Q: The target is a nitroreductase domain-containing protein from the Terrabacteria group.

Target sequence: MSTKVFEPQRRDFFEVLNTRKTIRKYTLDKPPIEAIKIIADAGRQAPCATNTQNWEFIAVLDDRVKEKMARAVEQKYDELQQKVDNDIDKAKLNGYKYYSMFFTKAPVVFAVVEKQRISTILTILEKNGMTKAELDNYDTRSSILSMGAAIENMSLTAHALGLATCWMCAPVVAHKEFGEILGVKEPDKVITLLTVGYPDGDNFSRPPKKELDEVFRIV

Starting minibinder sequence: MKYFPDSEKSQKDIIEILKILLKNLKEQKKSGNLNIEDLQFFIELAELIRDVKDEEFKEIQKSFKSEFL

Structure prediction before any mutation:
């Protein structure tokens, strides 16, 4: 019996950065567990505000768990659709339902969990008499920024390994149900999904990018 | 998962949704208020059923390409 060892090739960082793109079509081949761990480790190594490391990365491989999650998404969007009267808005919500359930086609689905923490800055300001409304103005969103750094590390690393990813936020309308399914207790929250698989084909388009001078200036 | 988007029902639902969304995009373009997020969403939703052989979907794709691409 032979054992296949995952042996990733080293790739130039800028080649990876410049060629990474969202890919939503995967083969049925499952990435090896070693690759899944390398991707999670890349997320773990991201910078995190005050080093709280208030994240958890749950790799969902079990198709029955993915089906439960997809059922929760379907039900949530069907409920939301009933709150809307016009046909265009209904069609958009139904479109998001099918788009959001796409994650079931991925061999690996990471559920990214934000664990509760309280900002040091907001704690100081509240202690010194600032109101809730004022505190919201000074929330730097540093926890969400840290999660974004982790997820992008994971995306770049997957691409460097020859894998494809899609960062999906729309499914998390069902975040409470995801928590029940995955054992994530409130106030901790599944904040997004990252699908992972081998790309099926090579003809994937990228959305156009603005020119650098439209988004960058020196002062 | 065999339900989405591989089921015949899901494919028909998505095609009907795309028809409604395409009509809305054309009205936005005519009024000079094309929403880029709506445009991108149409593209992404259509990709889910890219390989489906259906005459109505084919017509939707042709119309979209001629108008927006």

A: Every structure and every effect on binding here is a computer model's prediction, not a measurement.

Q: What do the binder replacements Met1Ser, Asn24Asp and Phe41Leu do?

A: They make the design more likely to bind, by the model. In helix 1, Asp24 keeps asparagine's contact with target Ile88 and adds a salt bridge to Lys92. In helix 2, Leu41 stays against target Gly95 and Tyr96 but trades Tyr99 for Lys92. Ser1 loses a faint contact with target Glu67. Closer engagement of Lys92 may explain the gain, though no replacement is tested alone. This becomes the working design.

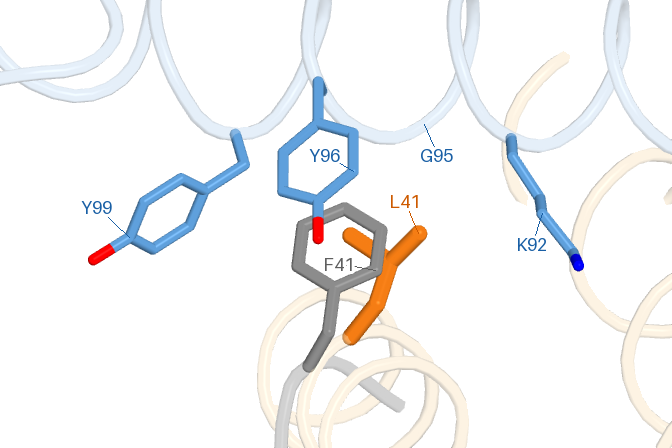
Phe41Leu, with the old side chain gray, the new one orange, and target Lys92, Gly95, Tyr96 and Tyr99 blue. Throughout, dashed lines are the polar contacts of just the one model drawn; the text goes by what most predictions agree on, which may be fewer bonds.

Q: What about Ser10Val in helix 1 with Arg50Lys in a loop?

A: The model finds binding about as likely, so the working design stands. Valine rests against target Tyr98 just as serine does. Arg50 sits near the like charge of target Lys25, and lysine, still positive, only grazes that residue.

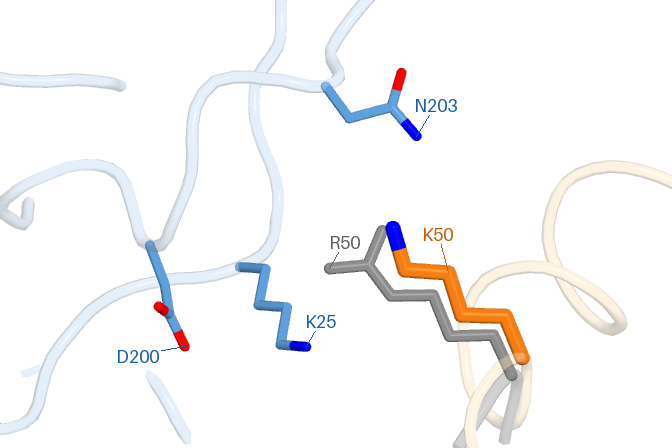
Arg50Lys, with target Lys25, Asp200 and Asn203.

Q: How do Tyr3Ile, Asp13Trp and Ile17Gly fare?

A: This design is far less likely to bind, by the model. In the opening loop, Ile3 gains contacts with target Glu67, Ala70 and Met101. In helix 1, however, Trp13 lacks aspartate's hydrogen bond to target Tyr98, and Gly17 loses isoleucine's contacts with Asn94, Gly95 and Tyr98. Glycine also tends to destabilize helices, so the cost probably lies there.

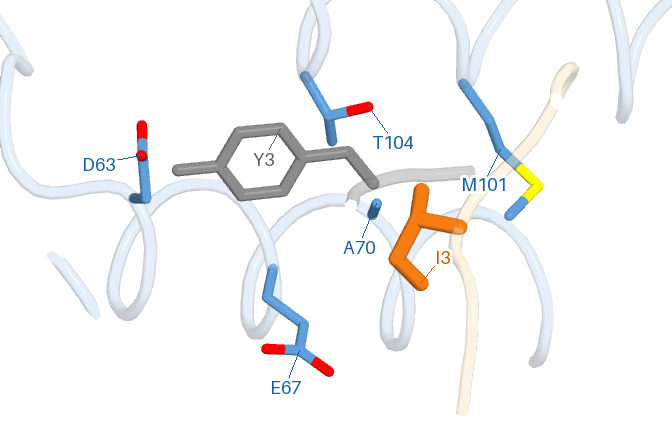
Tyr3Ile, with target Glu67, Ala70 and Met101.

Q: And Leu21Glu, Leu48Glu and Arg50Leu?

A: Binding becomes less likely in the model. Leu21, in helix 1, lies against target Lys92, which glutamate only brushes. Glu48, in helix 2, still meets target Phe102, but puts a charge beside a nonpolar ring. Leu50 removes the like charge near target Lys25 and makes no lasting contact. Losing both original leucines may outweigh that relief.

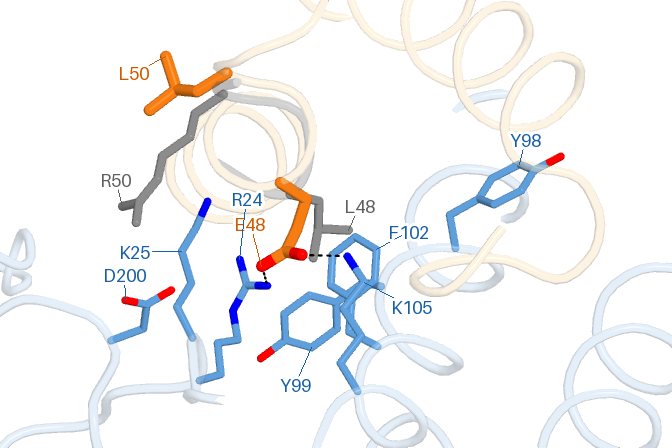
Leu48Glu and Arg50Leu, with target Lys25, Tyr99 and Phe102.

Q: What comes of Asp6Glu, Lys9Tyr and Asp38Gln?

A: The model rates binding far less likely and cannot place the binder reliably. In the working design, binder Asp6 forms a salt bridge with target Lys105, Asp38 forms one with Lys92, and Lys9 skims Tyr98. Glutamine removes a charge and glutamate lengthens a side chain, so both bridges may suffer, but the new contacts are unknown.

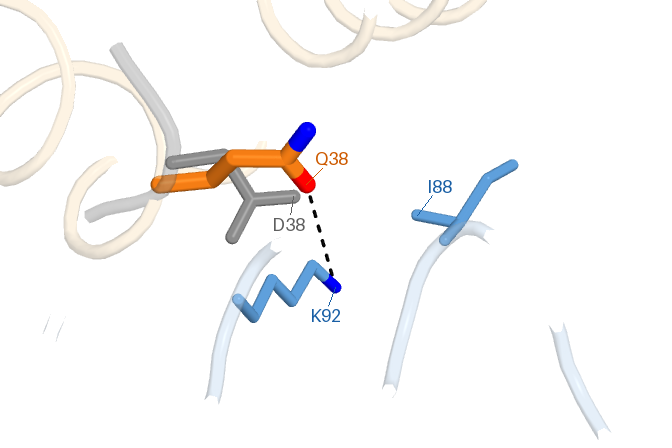
Asp38Gln, with target Ile88 and Lys92.

Q: Suppose the binder takes Asp6Gln and Leu45His?

A: By the model, it is much less likely to bind. Neutral Gln6 loses the salt bridge to target Lys105. In helix 2, His45 lies on target Gly95 like leucine and adds a hydrogen bond to its backbone, but binder Asp24 loses its bridge to Lys92. The new bond seems poor compensation for the lost charge pairs.

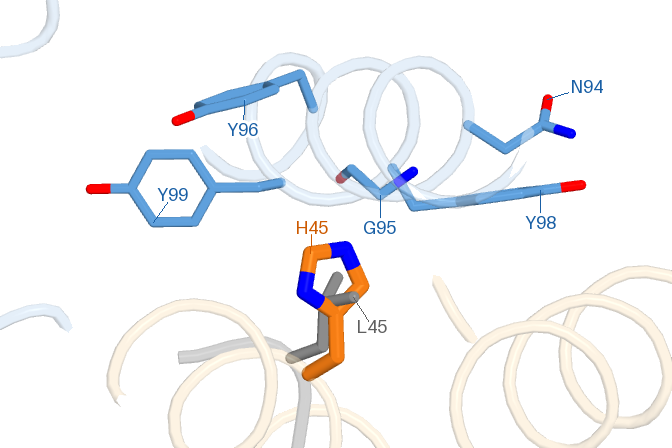
Leu45His, with target Gly95, Tyr96 and Tyr99.

Q: What happens with Phe4Leu, Leu21Arg and Asp24Asn?

A: The predicted chance of binding falls sharply. Leu4 keeps phenylalanine's contacts with target Tyr98 and Met101 and adds a backbone hydrogen bond to Lys105. But Arg21 brings a positive charge against target Lys92 just as Asn24 gives up its salt bridge there, and binder Leu41 slips off Lys92 and Gly95. Disruption around that lysine is a plausible cause.

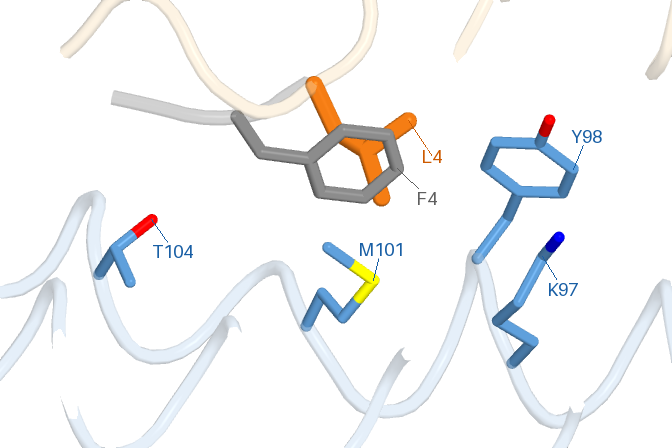
Phe4Leu, with target Tyr98, Met101 and Thr104.

Q: How about Tyr3Phe with Ser10Ile?

A: The model sees about the same likelihood of binding. Phe3 reaches target Asp63 and Thr104, where tyrosine has no lasting contact, and Ile10 takes serine's place against target Tyr98. The added contacts bring no evident benefit, and the working design is unchanged.

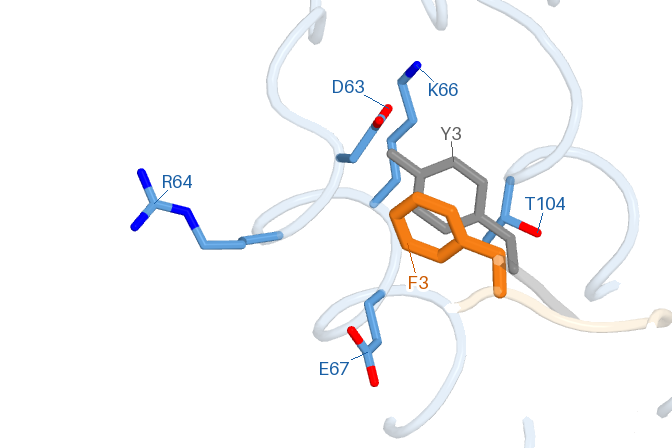
Tyr3Phe, with target Asp63, Glu67 and Thr104.

Q: What do Lys9Phe and Ile20Pro do in helix 1?

A: They leave the design far less likely to bind, according to the model. Phe9 loses lysine's faint contact with target Tyr98. Ile20 spans target Ile88 and Ala91, while proline reaches only Ala91. Proline also lacks the backbone hydrogen that a helix needs, so it may distort this part of the binder.

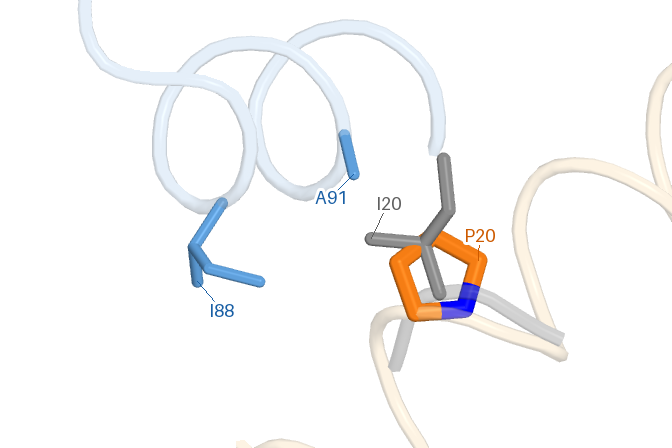
Ile20Pro, with target Ile88 and Ala91.

Q: And Pro5Val in the opening loop with Glu44Met in helix 2?

A: The model rates this design more likely to bind. Proline just grazes target Lys105, whereas valine settles against both Lys105 and Met101. Neighboring binder residues also gain contacts, Tyr3 with Lys105 and Phe4 with Arg71. Met44 gives up a salt bridge to target Arg24 but lies along that residue and Tyr99. Improved nonpolar packing at either site could be responsible. This is now the working design.

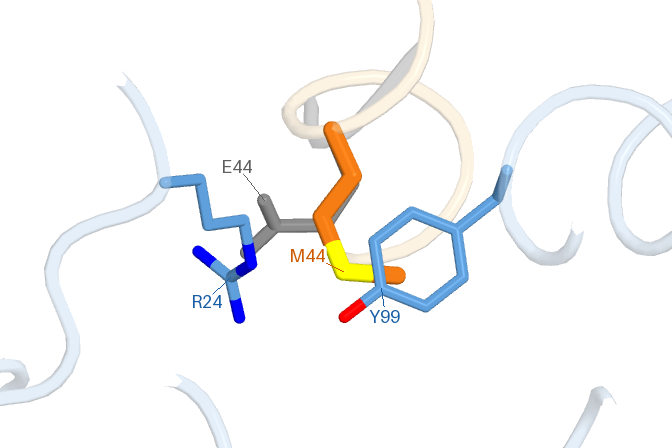
Glu44Met, with target Arg24 and Tyr99.

Q: What follows from Ile17Gln, Glu37Arg and Glu47Ala?

A: Binding is much less likely, by the model. Gln17 touches target Ala91 and Asn94 but loses isoleucine's hold on Gly95 and Tyr98. In helix 2, Arg37 and Ala47 shed only marginal contacts, with target Tyr96 and Arg24 respectively. Together with the glycine design, this suggests that position 17 needs a substantial nonpolar side chain.

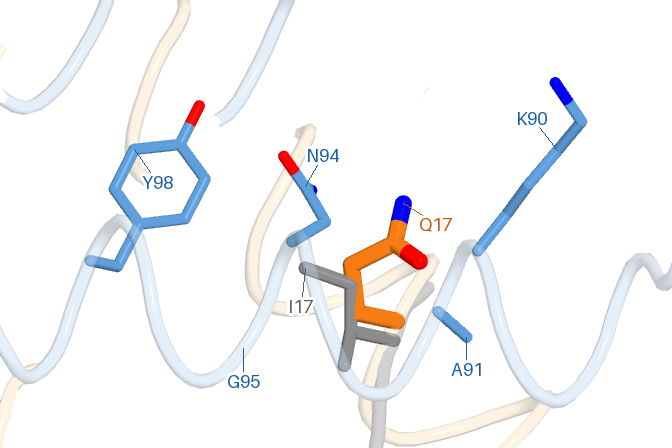
Ile17Gln, with target Ala91, Asn94, Gly95 and Tyr98.

Q: How do Val5Asp, Ile20Thr and Met44Thr turn out?

A: The model makes this design less likely to bind. Asp5 gains a salt bridge to target Lys105 but leaves Met101, and binder Tyr3 and Phe4 lose their recent gains. Thr20 still meets target Ile88 and Ala91, and Thr44 still meets Arg24 and Tyr99. All the new side chains are more polar, which may suit these surfaces less well.

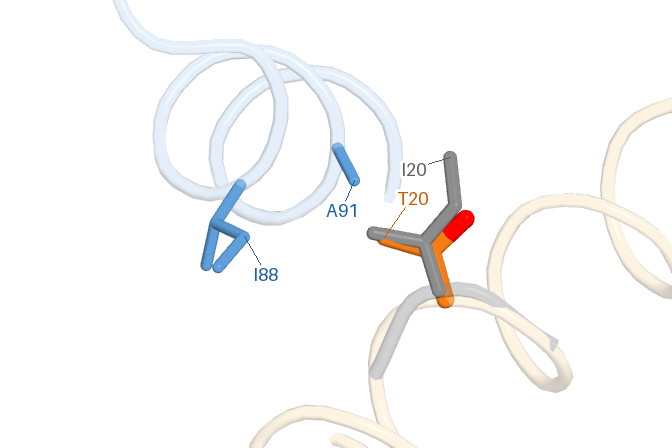
Ile20Thr, with target Ile88 and Ala91.

Q: What about Met44Arg, with Gln61Tyr in helix 3?

A: Predicted binding is about equally likely, and the working design stays. Arg44 keeps methionine's contacts with target Arg24 and Tyr99, despite sharing Arg24's charge. Binder Glu47 now forms a salt bridge to Arg24, and Tyr61 reaches target Phe204, where glutamine has no lasting contact. These gains may offset the repulsion.

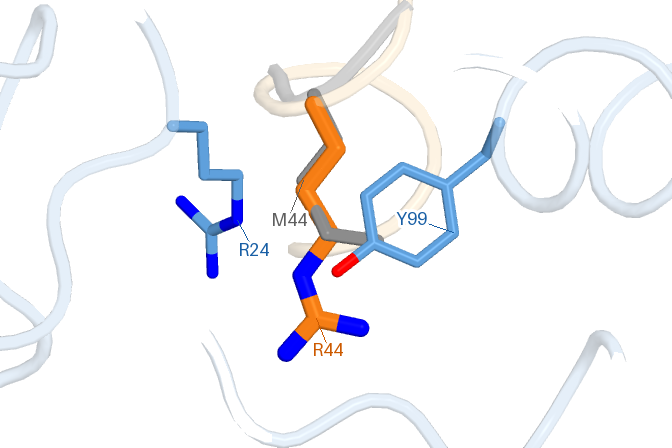
Met44Arg, with target Arg24 and Tyr99.

Q: And Lys2Ile, Glu37Phe and Met44Ile?

A: In the model, the binder becomes less likely to bind. Ile2 adds a contact with target Glu67, Phe37 skims Tyr96 as glutamate does, and Ile44 keeps Arg24 and Tyr99. These contacts don't explain the decline. Since threonine also appears in a poorer design, position 44 may prefer a long, flexible side chain to one branched near the backbone.

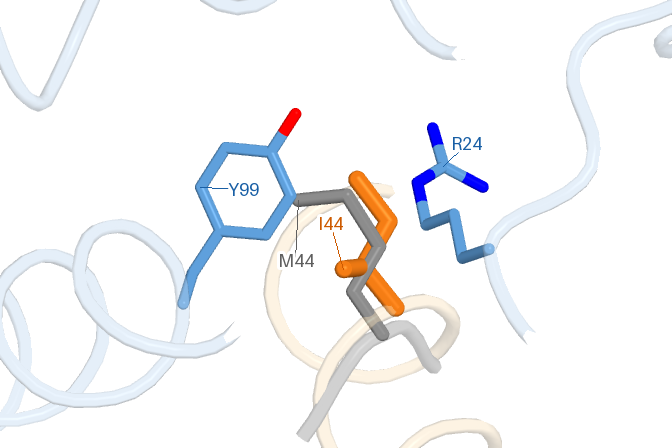
Met44Ile, with target Arg24 and Tyr99.

Q: What is the effect of Tyr3Ser, Phe4Pro and Ile20Val?

A: The modelled likelihood of binding hardly moves, so none is carried forward. Pro4 trades phenylalanine's contacts with target Glu67, Ala70, Arg71 and Met101 for Thr104. Ser3 stays by target Lys105 and hydrogen-bonds to Thr104, while binder Val5 gains Tyr98, so the loop seems able to rearrange. Val20 preserves the nonpolar contacts with target Ile88 and Ala91.

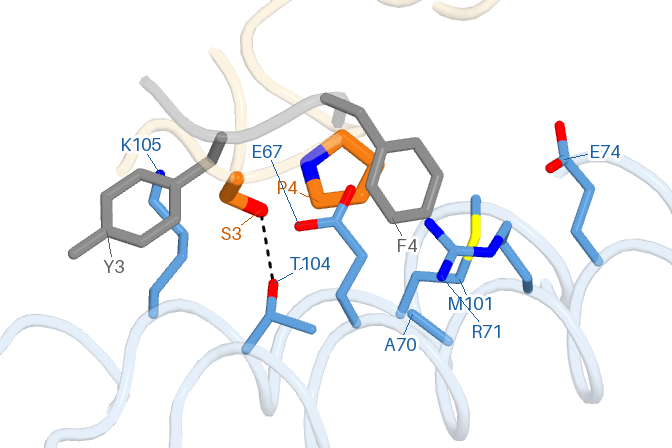
Phe4Pro and Tyr3Ser, with target Glu67, Arg71, Met101, Thr104 and Lys105.

Q: How does the binder do with Ser10Tyr, Leu41Phe and Leu45Gln?

A: It is less likely to bind, by the model. Tyr10 keeps target Tyr98, adds Met101, and hydrogen-bonds to Arg71 and Glu74. Phe41 retains leucine's partners, and Gln45 adds a hydrogen bond to the backbone of target Gly95. Yet binder Leu21, Asp24 and Asp38 all lose interactions with target Lys92, suggesting a shift that costs more than the new bonds return.

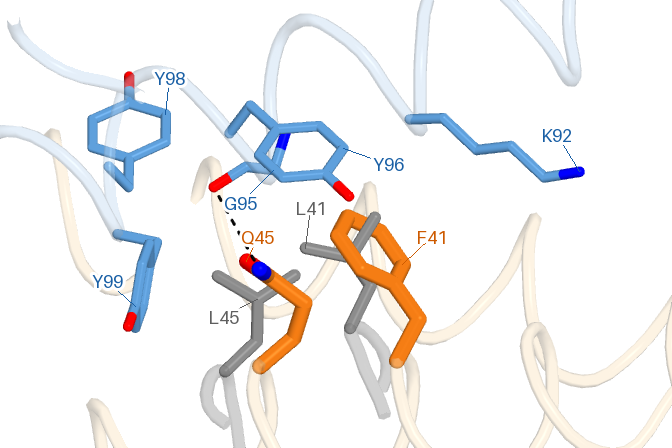
Leu41Phe and Leu45Gln, with target Lys92, Gly95 and Tyr96.

Q: What about Leu41Ile with Arg50Gln?

A: The model judges binding less likely. Leu41 reaches target Lys92, Gly95 and Tyr96, but isoleucine keeps only Tyr96, and binder Ile17 also leaves Gly95. Gln50 removes the like charge near target Lys25 and makes only a glancing contact. Isoleucine matches leucine in size, so its different branching probably fits less well.

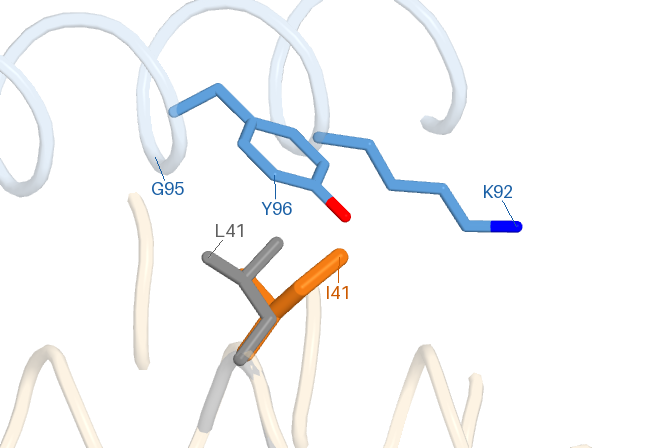
Leu41Ile, with target Lys92, Gly95 and Tyr96.

Q: And Phe4Asp, Leu21Asp and Leu45Phe?

A: This design is far less likely to bind in the model. Asp4 exchanges phenylalanine's broad packing for a salt bridge to target Lys105, and Asp21 only brushes Lys92. Phe45 extends from target Gly95 to Tyr96 and Tyr99, while binder Asp38 and Leu41 lose packing against Lys92. Lost nonpolar contact and a bulkier residue at Gly95 may both contribute.

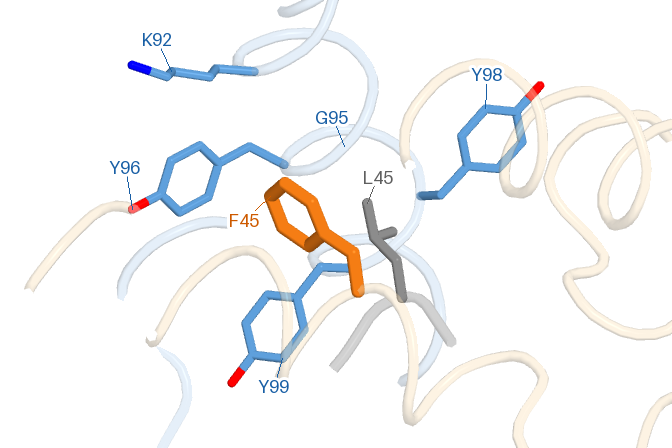
Leu45Phe, with target Gly95, Tyr96 and Tyr99.

Q: Which design comes out best overall?

A: The working design carrying Met1Ser, Pro5Val, Asn24Asp, Phe41Leu and Glu44Met. By the model it is more likely to bind than the start, and its interface is predicted with confidence.

Final sequence: SKYFVDSEKSQKDIIEILKILLKDLKEQKKSGNLNIEDLQLFIMLAELIRDVKDEEFKEIQKSFKSEFL

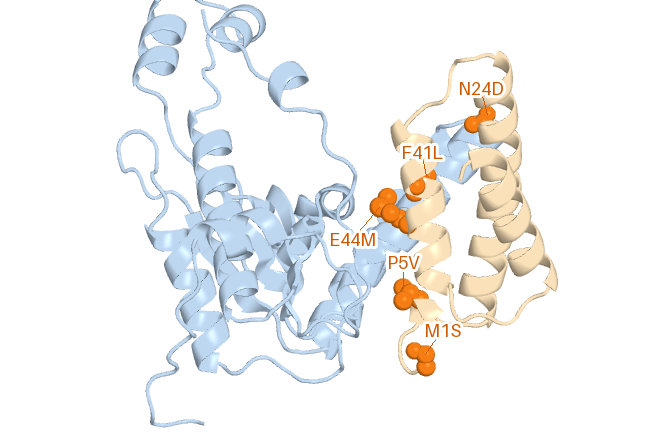
The final complex, with the target pale blue, the binder pale orange and the side chains that differ from the start as orange spheres.

Q: What does this target want from a binder?

A: The predictions favor nonpolar packing along the target's helical surface from Ile88 to Phe102, though these lessons all come from grouped replacements. Binder Ile17, Leu41 and Leu45 surround target Gly95, Leu21 lies against Lys92, and Leu48 meets Phe102. Position 20 suits isoleucine or valine, facing target Ile88 and Ala91.

They also favor binder aspartates at 24 and 38 for target Lys92, at 6 for Lys105, and at 13 for a hydrogen bond to Tyr98. Valine suits binder position 5, beside target Met101, and a long side chain such as methionine suits 44, beside Arg24 and Tyr99. Binder positions 3, 4 and 10 accept some variation.

The predictions disfavor glycine or proline within helix 1, charged residues at binder position 21, and polar or aromatic replacements for Leu45. Extra hydrogen bonds or salt bridges are not expected to rescue a design that loosens the packing around target Lys92 and Gly95.